# Redesigning a minibinder against a bacterial toxin

Our target was a bacterial protein, the cytotoxic translational repressor of a toxin-antitoxin stability system.

Target sequence: MASFQIIFTPASSAEITQLPTPLQVEVLREFDVLTSDFLEKHPDRFGIVRRPDRTLYRYRAGEYRIYFEKTSPGLVIHRVLHKNSLKDFAFRSQLPLSEDEVLAENPKFWELINSSDSKKR

Starting minibinder: GAEEFKEKLGKIIAAGSSDEASKLRKEEAAEVLKSSLETRLKVRDFVKEEIYKVGDKDPKLASELFILYIEFQPKYNQ

The two are predicted to dock like this:
């Protein structure tokens, strides 16, 4: 098995199946064309949530955010979250921090990402 | 193998979104899950193409097929 793989966690599996169908198709099309080369050549096409030991990428699908991480066989999609579910993590009382920058500094956000291997339902 | 699963699933998908068709798709999916990872991923890719064909024409069917697409993925932490 040498092909680039898109892997869903238990959490992201449950979350993505609840998206409206047009967004599910959009996500399939967008991630279907991803290869390791494309991700490396176009890192600025995705939001980046970075801490010293870890880089997370973000794709915006309508009102949803898809957080994924590069892995040996391809990508792991950790969470598929509505923007409203991010409000408590992405508090921005002061300019100029972006949403991604605020999330990168919030340990509770990283706990949410790290819990992706457990099913929410 | 994979070609037999694709042929059978293709016929059941063409039958539409009825409750009977949905039951048959779930039964066939269960058989696919017993197969090798290589076979399952080939069937997964077939299901992906079927989702594209269905699109907005039958949202219930498309959503059910999307569930199968997710079920056929490699297991996280394998």
């Amino acid at each position: 098995m040498a092909s680039f793989q898109i892997i869903f966690t238990p959490a992201s599996s449950a979350e993505i199946t609840q998206l409206p169908t047009p967004l599910q198709v959009e996500v399939l099309r967008e991630f279907d064309v991803l290869t390791s080369d494309f991700l490396e050549k176009h890192p600025d096409r995705f939001g980046i949530v970075r801490r010293p030991d870890r880089t997370l990428y973000r794709y915006r699908a309508g009102e949803y955010r898809i957080y994924f991480e590069k892995t040996s066989p391809g990508l792991v999609i950790h969470r598929v979250l509505h923007k409203n579910s991010l409000k408590d993590f992405a508090f921005r009382s002061q300019l100029p921090l972006s949403e991604d920058e605020v999330l990168a500094e919030n340990p509770k956000f990283w706990e949410l990402i790290n819990s992706s291997d457990s099913k929410k339902r | 193998g994979a070609e037999e699963f694709k042929e059978k699933l293709g016929k059941i998908i063409a039958a539409g979104s009825s409750d009977e068709a949905s039951k048959l798709r779930k039964e066939e999916a269960a058989e696919v899950l017993k197969s090798s990872l290589e076979t399952r991923l080939k069937v997964r890719d077939f299901v992906k193409e079927e989702i594209y064909k269905v699109g907005d024409k039958d949202p219930k069917l498309a959503s059910e097929l999307f569930i199968l697409y997710i079920e056929f993925q490699p297991k996280y932490n394998q």

Every structure and outcome here was computed, with the effect of each change inferred from a predicted interface rather than measured.

## 1. R44N and Y52F

With R44N and Y52F, the binder was predicted to bind more avidly, giving us a new baseline. Both positions lay on its third helix. Asn44 gave up arginine's hydrogen bond to target Gln5. Phe52, like tyrosine, rested against target Leu28 and Arg29, and it added a backbone hydrogen bond with Arg29. The hydroxyl was apparently dispensable, though we couldn't credit either replacement alone.

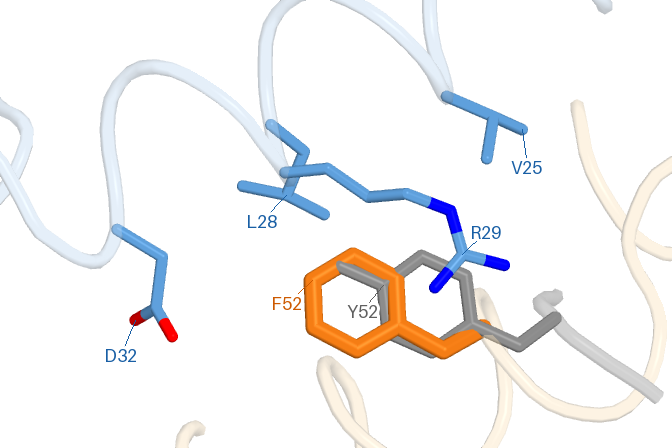
Y52F beside target Val25, Leu28, Arg29 and Asp32, with the old side chain gray, the new one orange and target residues blue. The close-ups each come from a single predicted structure, whose polar contacts are dashed; the text counts only contacts that most of the models share.

## 2. D45E

The D45E mutant brought no predicted gain or loss, so the baseline stood. On helix 3, aspartate had hydrogen-bonded to target Ser3, whereas the longer glutamate only brushed Phe4. That bond seemed to matter little.

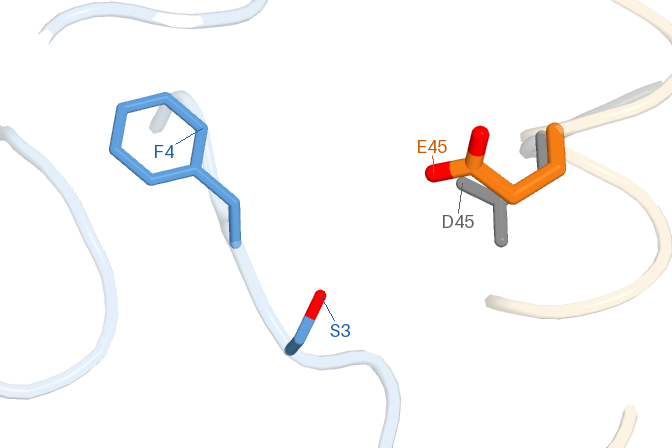
D45E with target Ser3 and Phe4.

## 3. F52T

In the F52T mutant, modelled recognition of the target was poorer, and we kept phenylalanine. Threonine lost the ring's contact with target Leu28 and scarcely reached Arg29, while binder Lys48 also left Leu28. New contacts with target Ile7 and Phe8 evidently didn't compensate.

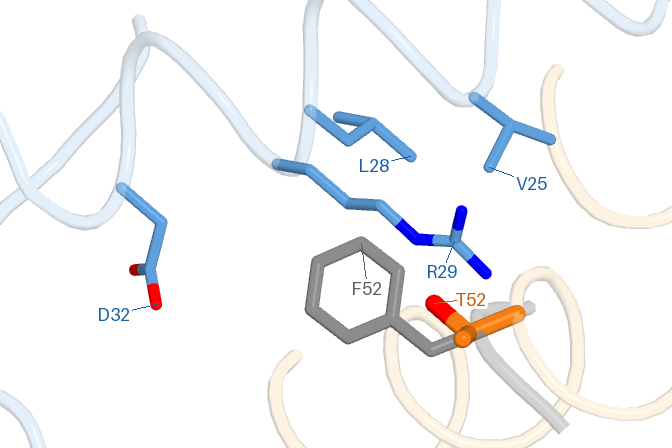
F52T with target Val25, Leu28, Arg29 and Asp32.

## 4. L41F and D56K

Following L41F and D56K, the binder was expected to bind far less tightly, and both were dropped. Leu41, on helix 3, had grazed target Gln5, and Asp56, in a loop, had leaned on target Pro22. The mutant couldn't be placed reliably, so we couldn't tell whether added bulk or reversed charge was responsible.

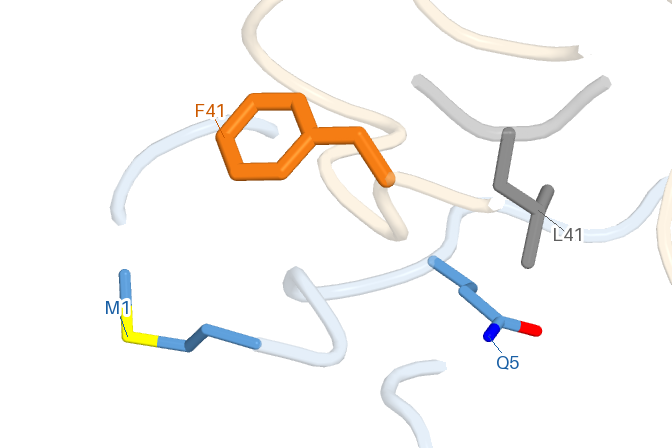
L41F, laid onto the earlier design's pose, with target Met1 and Gln5.

## 5. A62V, F66Y and Q73N

Relative to the baseline, A62V, F66Y and Q73N seemed to strongly disfavor the modelled complex, and none was kept. On helix 4, Ala62 had skimmed target Thr21, and Phe66 had nestled among Ile16, Gln24 and Leu28. The binder's loop residue Gln73 had hydrogen-bonded to the backbone of target Ile6. A hydroxyl in the largely greasy site around position 66 could be costly, but with three replacements and no trustworthy pose, that remained a guess.

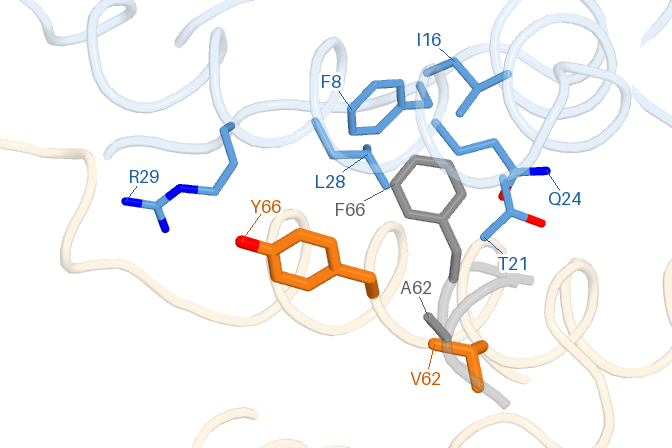
F66Y and A62V with target Phe8, Ile16, Thr21, Gln24, Leu28 and Arg29.

## 6. I51P and F66H

The predicted effect of I51P and F66H on binding was severely detrimental, and the baseline stayed. Ile51 and Phe66 had both touched target Leu28, and without them no convincing complex emerged. Proline may have disrupted helix 3, while histidine brought polarity to a hydrophobic contact.

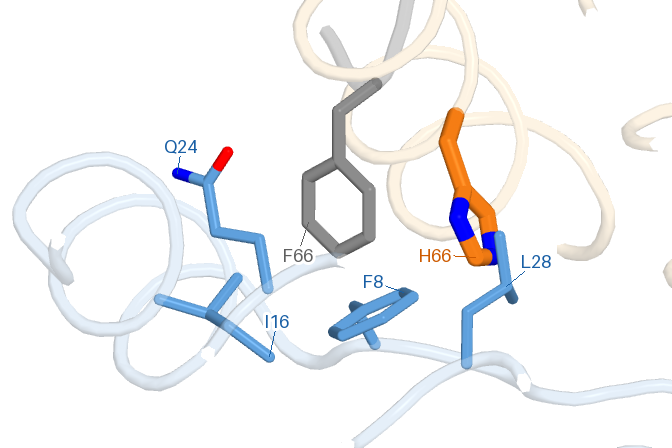
F66H, laid onto the earlier design's pose, with target Phe8, Ile16, Gln24 and Leu28.

## 7. F52N

With F52N, the binder was predicted to bind less avidly, so Phe52 remained. Asparagine kept the backbone hydrogen bond with target Arg29 but lost the packing against both Leu28 and Arg29. Taken with threonine, this suggested that the position needed a broad nonpolar surface.

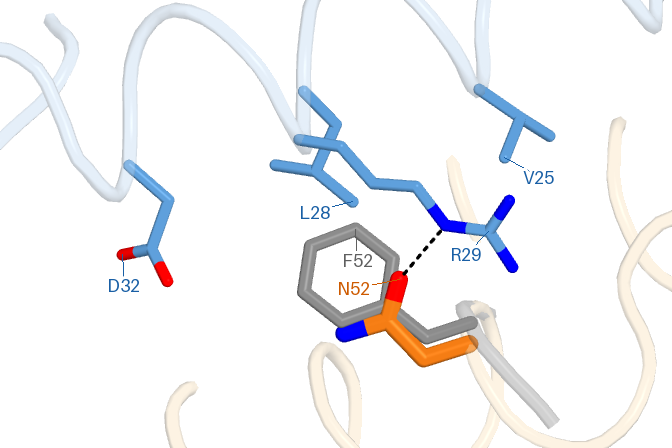
F52N with target Val25, Leu28, Arg29 and Asp32.

## 8. L41W and A62I

The mutant with L41W and A62I came out about even in predicted binding and wasn't adopted. Trp41 reached target Met1, and Ile62 covered Thr21 and Val25, where alanine had hardly touched Thr21. Other contacts came and went: binder Ile70 gained target Ser13, for instance, while Lys48 lost Leu28. So there was room for bulk, but no net reward.

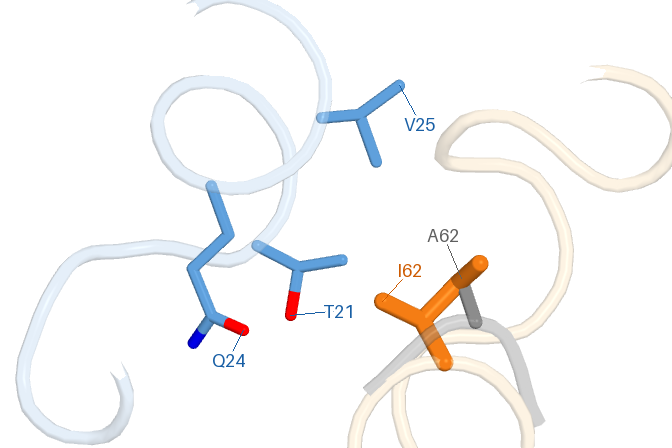
A62I with target Thr21, Gln24 and Val25.

## 9. D45E, S63T and P74E

In the mutant combining D45E, S63T and P74E, predicted recognition was better, and all three entered the baseline. On helix 4, Ser63 had only skirted target Thr21 and Gln24, but Thr63 hydrogen-bonded to Gln24. Glu45 traded the bond to target Ser3 for glancing contacts, and Glu74, in the terminal loop, stayed as peripheral as proline. Binder Phe66, Ile70 and Gln73 also picked up target Phe8, Ser13 and Ile7, respectively. Since D45E alone had been neutral, Thr63 was a plausible contributor, though it was never isolated.

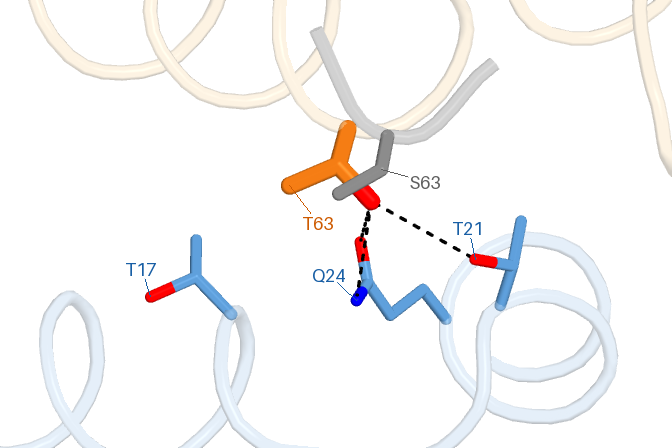
S63T with target Thr17, Thr21 and Gln24.

## 10. F66H

Following F66H alone, the binder was expected to bind much less tightly, and we set it aside. Phenylalanine had been contacting target Phe8, Ile16, Gln24 and Leu28, whereas histidine yielded no dependable pose. This time no proline shared the blame. A smaller, polar ring apparently couldn't satisfy this hydrophobic patch.

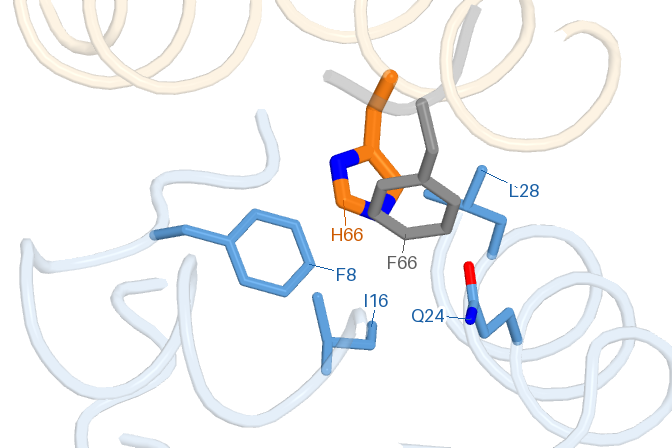
F66H with target Phe8, Ile16, Gln24 and Leu28.

## 11. E38Y and I51W

Against the baseline, E38Y and I51W appeared to sharply disfavor the predicted complex, and neither was retained. On helix 3, Glu38 had made no lasting target contact, while Ile51 had sat against target Leu28. Tryptophan may have crowded that spot, but the mutant's placement was too uncertain to say.

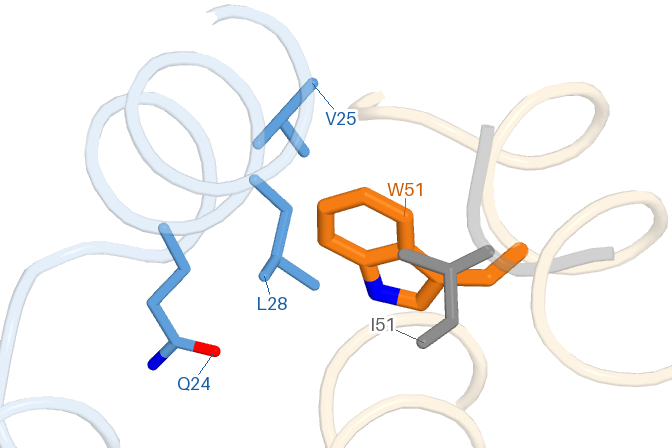
I51W with target Gln24, Val25 and Leu28.

## 12. E45R, D56W and Q73V

The computed effect of E45R, D56W and Q73V was heavily detrimental, leaving the baseline unchanged. Glu45 had been marginal, but Asp56 had met target Pro22, and Gln73 had lain along Ile7 and hydrogen-bonded to the backbone of Phe8. Valine's side chain couldn't make that bond, and two acidic groups also disappeared. With no credible pose, these causes stayed entangled.

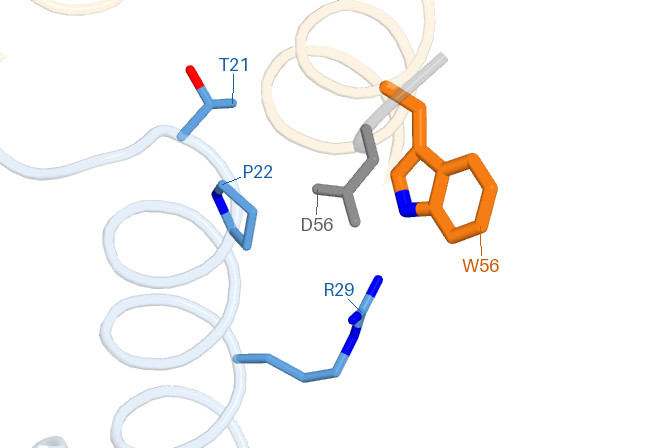
D56W, laid onto the earlier design's pose, with target Thr21, Pro22 and Arg29.

## 13. L41F, D56K and Q73M

With L41F, D56K and Q73M, the binder was predicted to bind far less avidly, and all were discarded. The contacts at stake were with target Gln5, Pro22 and the Ile7–Phe8 strand, and again the position of the binder was unresolved. Methionine lacked glutamine's hydrogen-bonding amide, but the other two replacements had already fared badly as a pair, so we learned little about it.

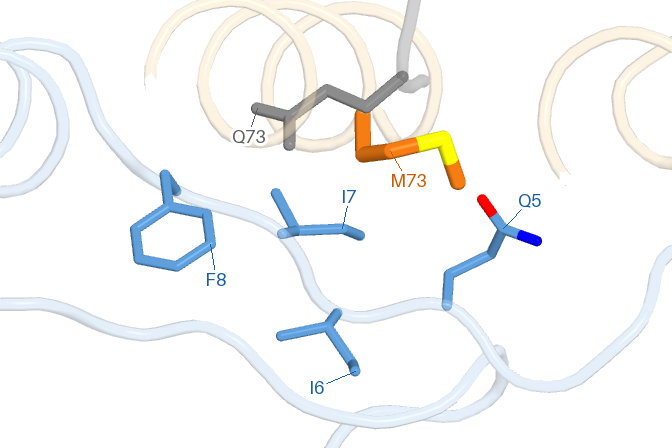
Q73M, laid onto the earlier design's pose, with target Gln5, Ile6, Ile7 and Phe8.

## 14. K42D

The K42D mutant showed a large drop in predicted binding and was left behind. Lys42, on helix 3, had no persistent target contact, yet aspartate there left no well-defined complex. The contacts didn't explain this. Perhaps the charge reversal, or aspartate's low helix propensity, unsettled the binder itself.

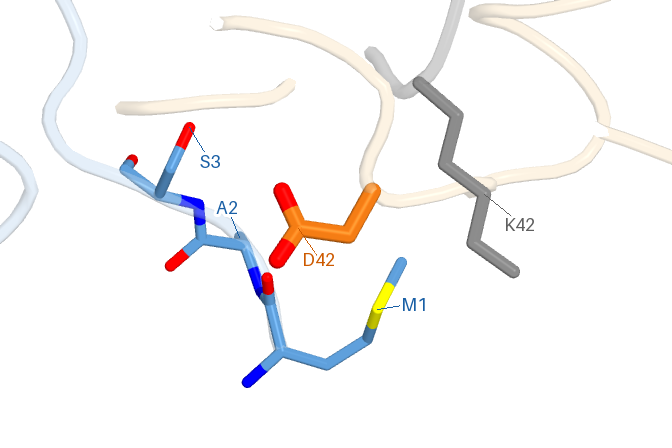
K42D with target Met1, Ala2 and Ser3.

## 15. N44R

In the N44R mutant, modelled recognition improved, making it the baseline. Asparagine had held no stable contact, while the restored arginine hydrogen-bonded to the backbone of target Ile6, presumably thanks to its longer reach. Binder Tyr69 also gained target Phe8, although Glu45 now lay near the similarly charged target Asp32. In hindsight, our first gain probably came from Y52F.

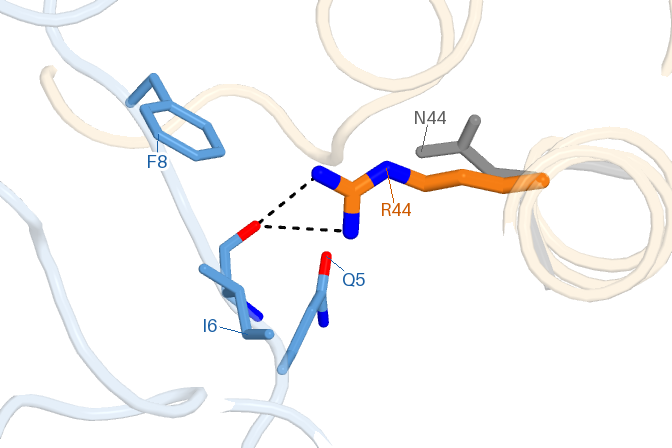
N44R with target Gln5, Ile6 and Phe8.

## 16. F66K

Following F66K, the binder was expected to bind far less tightly, so Phe66 stayed. Lysine lost target Phe8 and Leu28 and merely grazed Ile16, Thr17 and Gln24. Binder Thr63 let go of Thr17 and Gln24, and Lys48 of Leu28. A flexible, charged side chain seemed unable to fill the hydrophobic site or support the surrounding contacts.

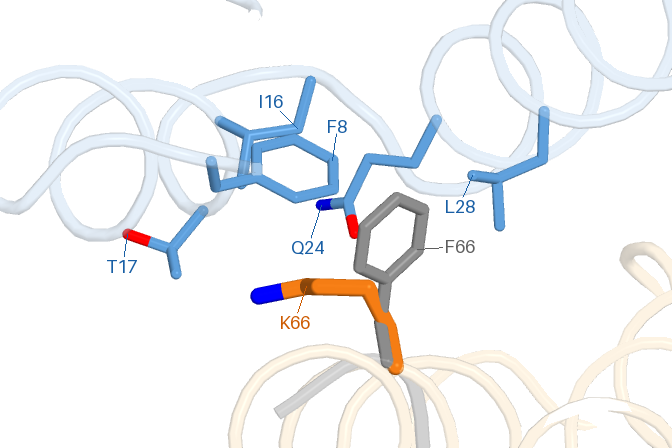
F66K with target Phe8, Ile16, Thr17, Gln24 and Leu28.

## What the predictions favored

The best design was mutant 15, with a confidently modelled interface and far better predicted binding than the start. It carried D45E, Y52F, S63T and P74E, with Arg44 restored.

Final sequence: GAEEFKEKLGKIIAAGSSDEASKLRKEEAAEVLKSSLETRLKVREFVKEEIFKVGDKDPKLATELFILYIEFQEKYNQ

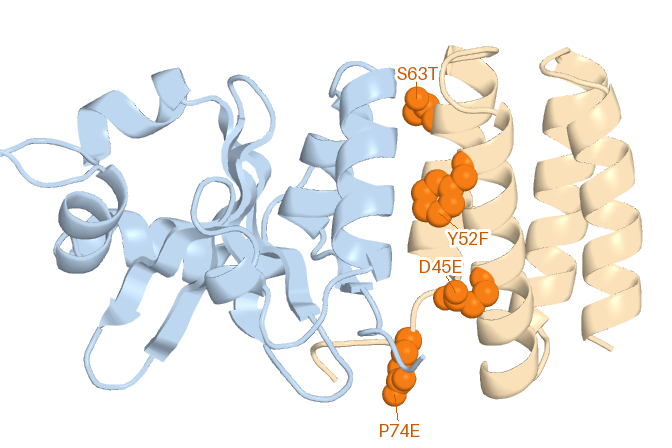
The final complex, with the target pale blue, the binder pale orange and side chains that differ from the start as orange spheres.

Above all, the predictions favored nonpolar cover for target Phe8, Ile16 and Leu28. That meant phenylalanine at binder position 66 and a large hydrophobic ring at 52, supported by Ile51, Tyr69 and Ile70, with Tyr76 against target Ile7 and Val76.

Around this core they favored polar side chains with the right reach. Arg44 and Gln73 bonded to the target's strand backbone, Thr63 bonded to Gln24, and Lys48 formed a salt bridge with Asp32. Of these, only Arg44 was tested alone.

They argued against histidine or lysine at 66, small polar residues at 52 and aspartate at 42. Replacing Ile51, Asp56 or Gln73 also went badly, though always alongside other replacements, and extra bulk at 41 and 62 together brought no predicted benefit.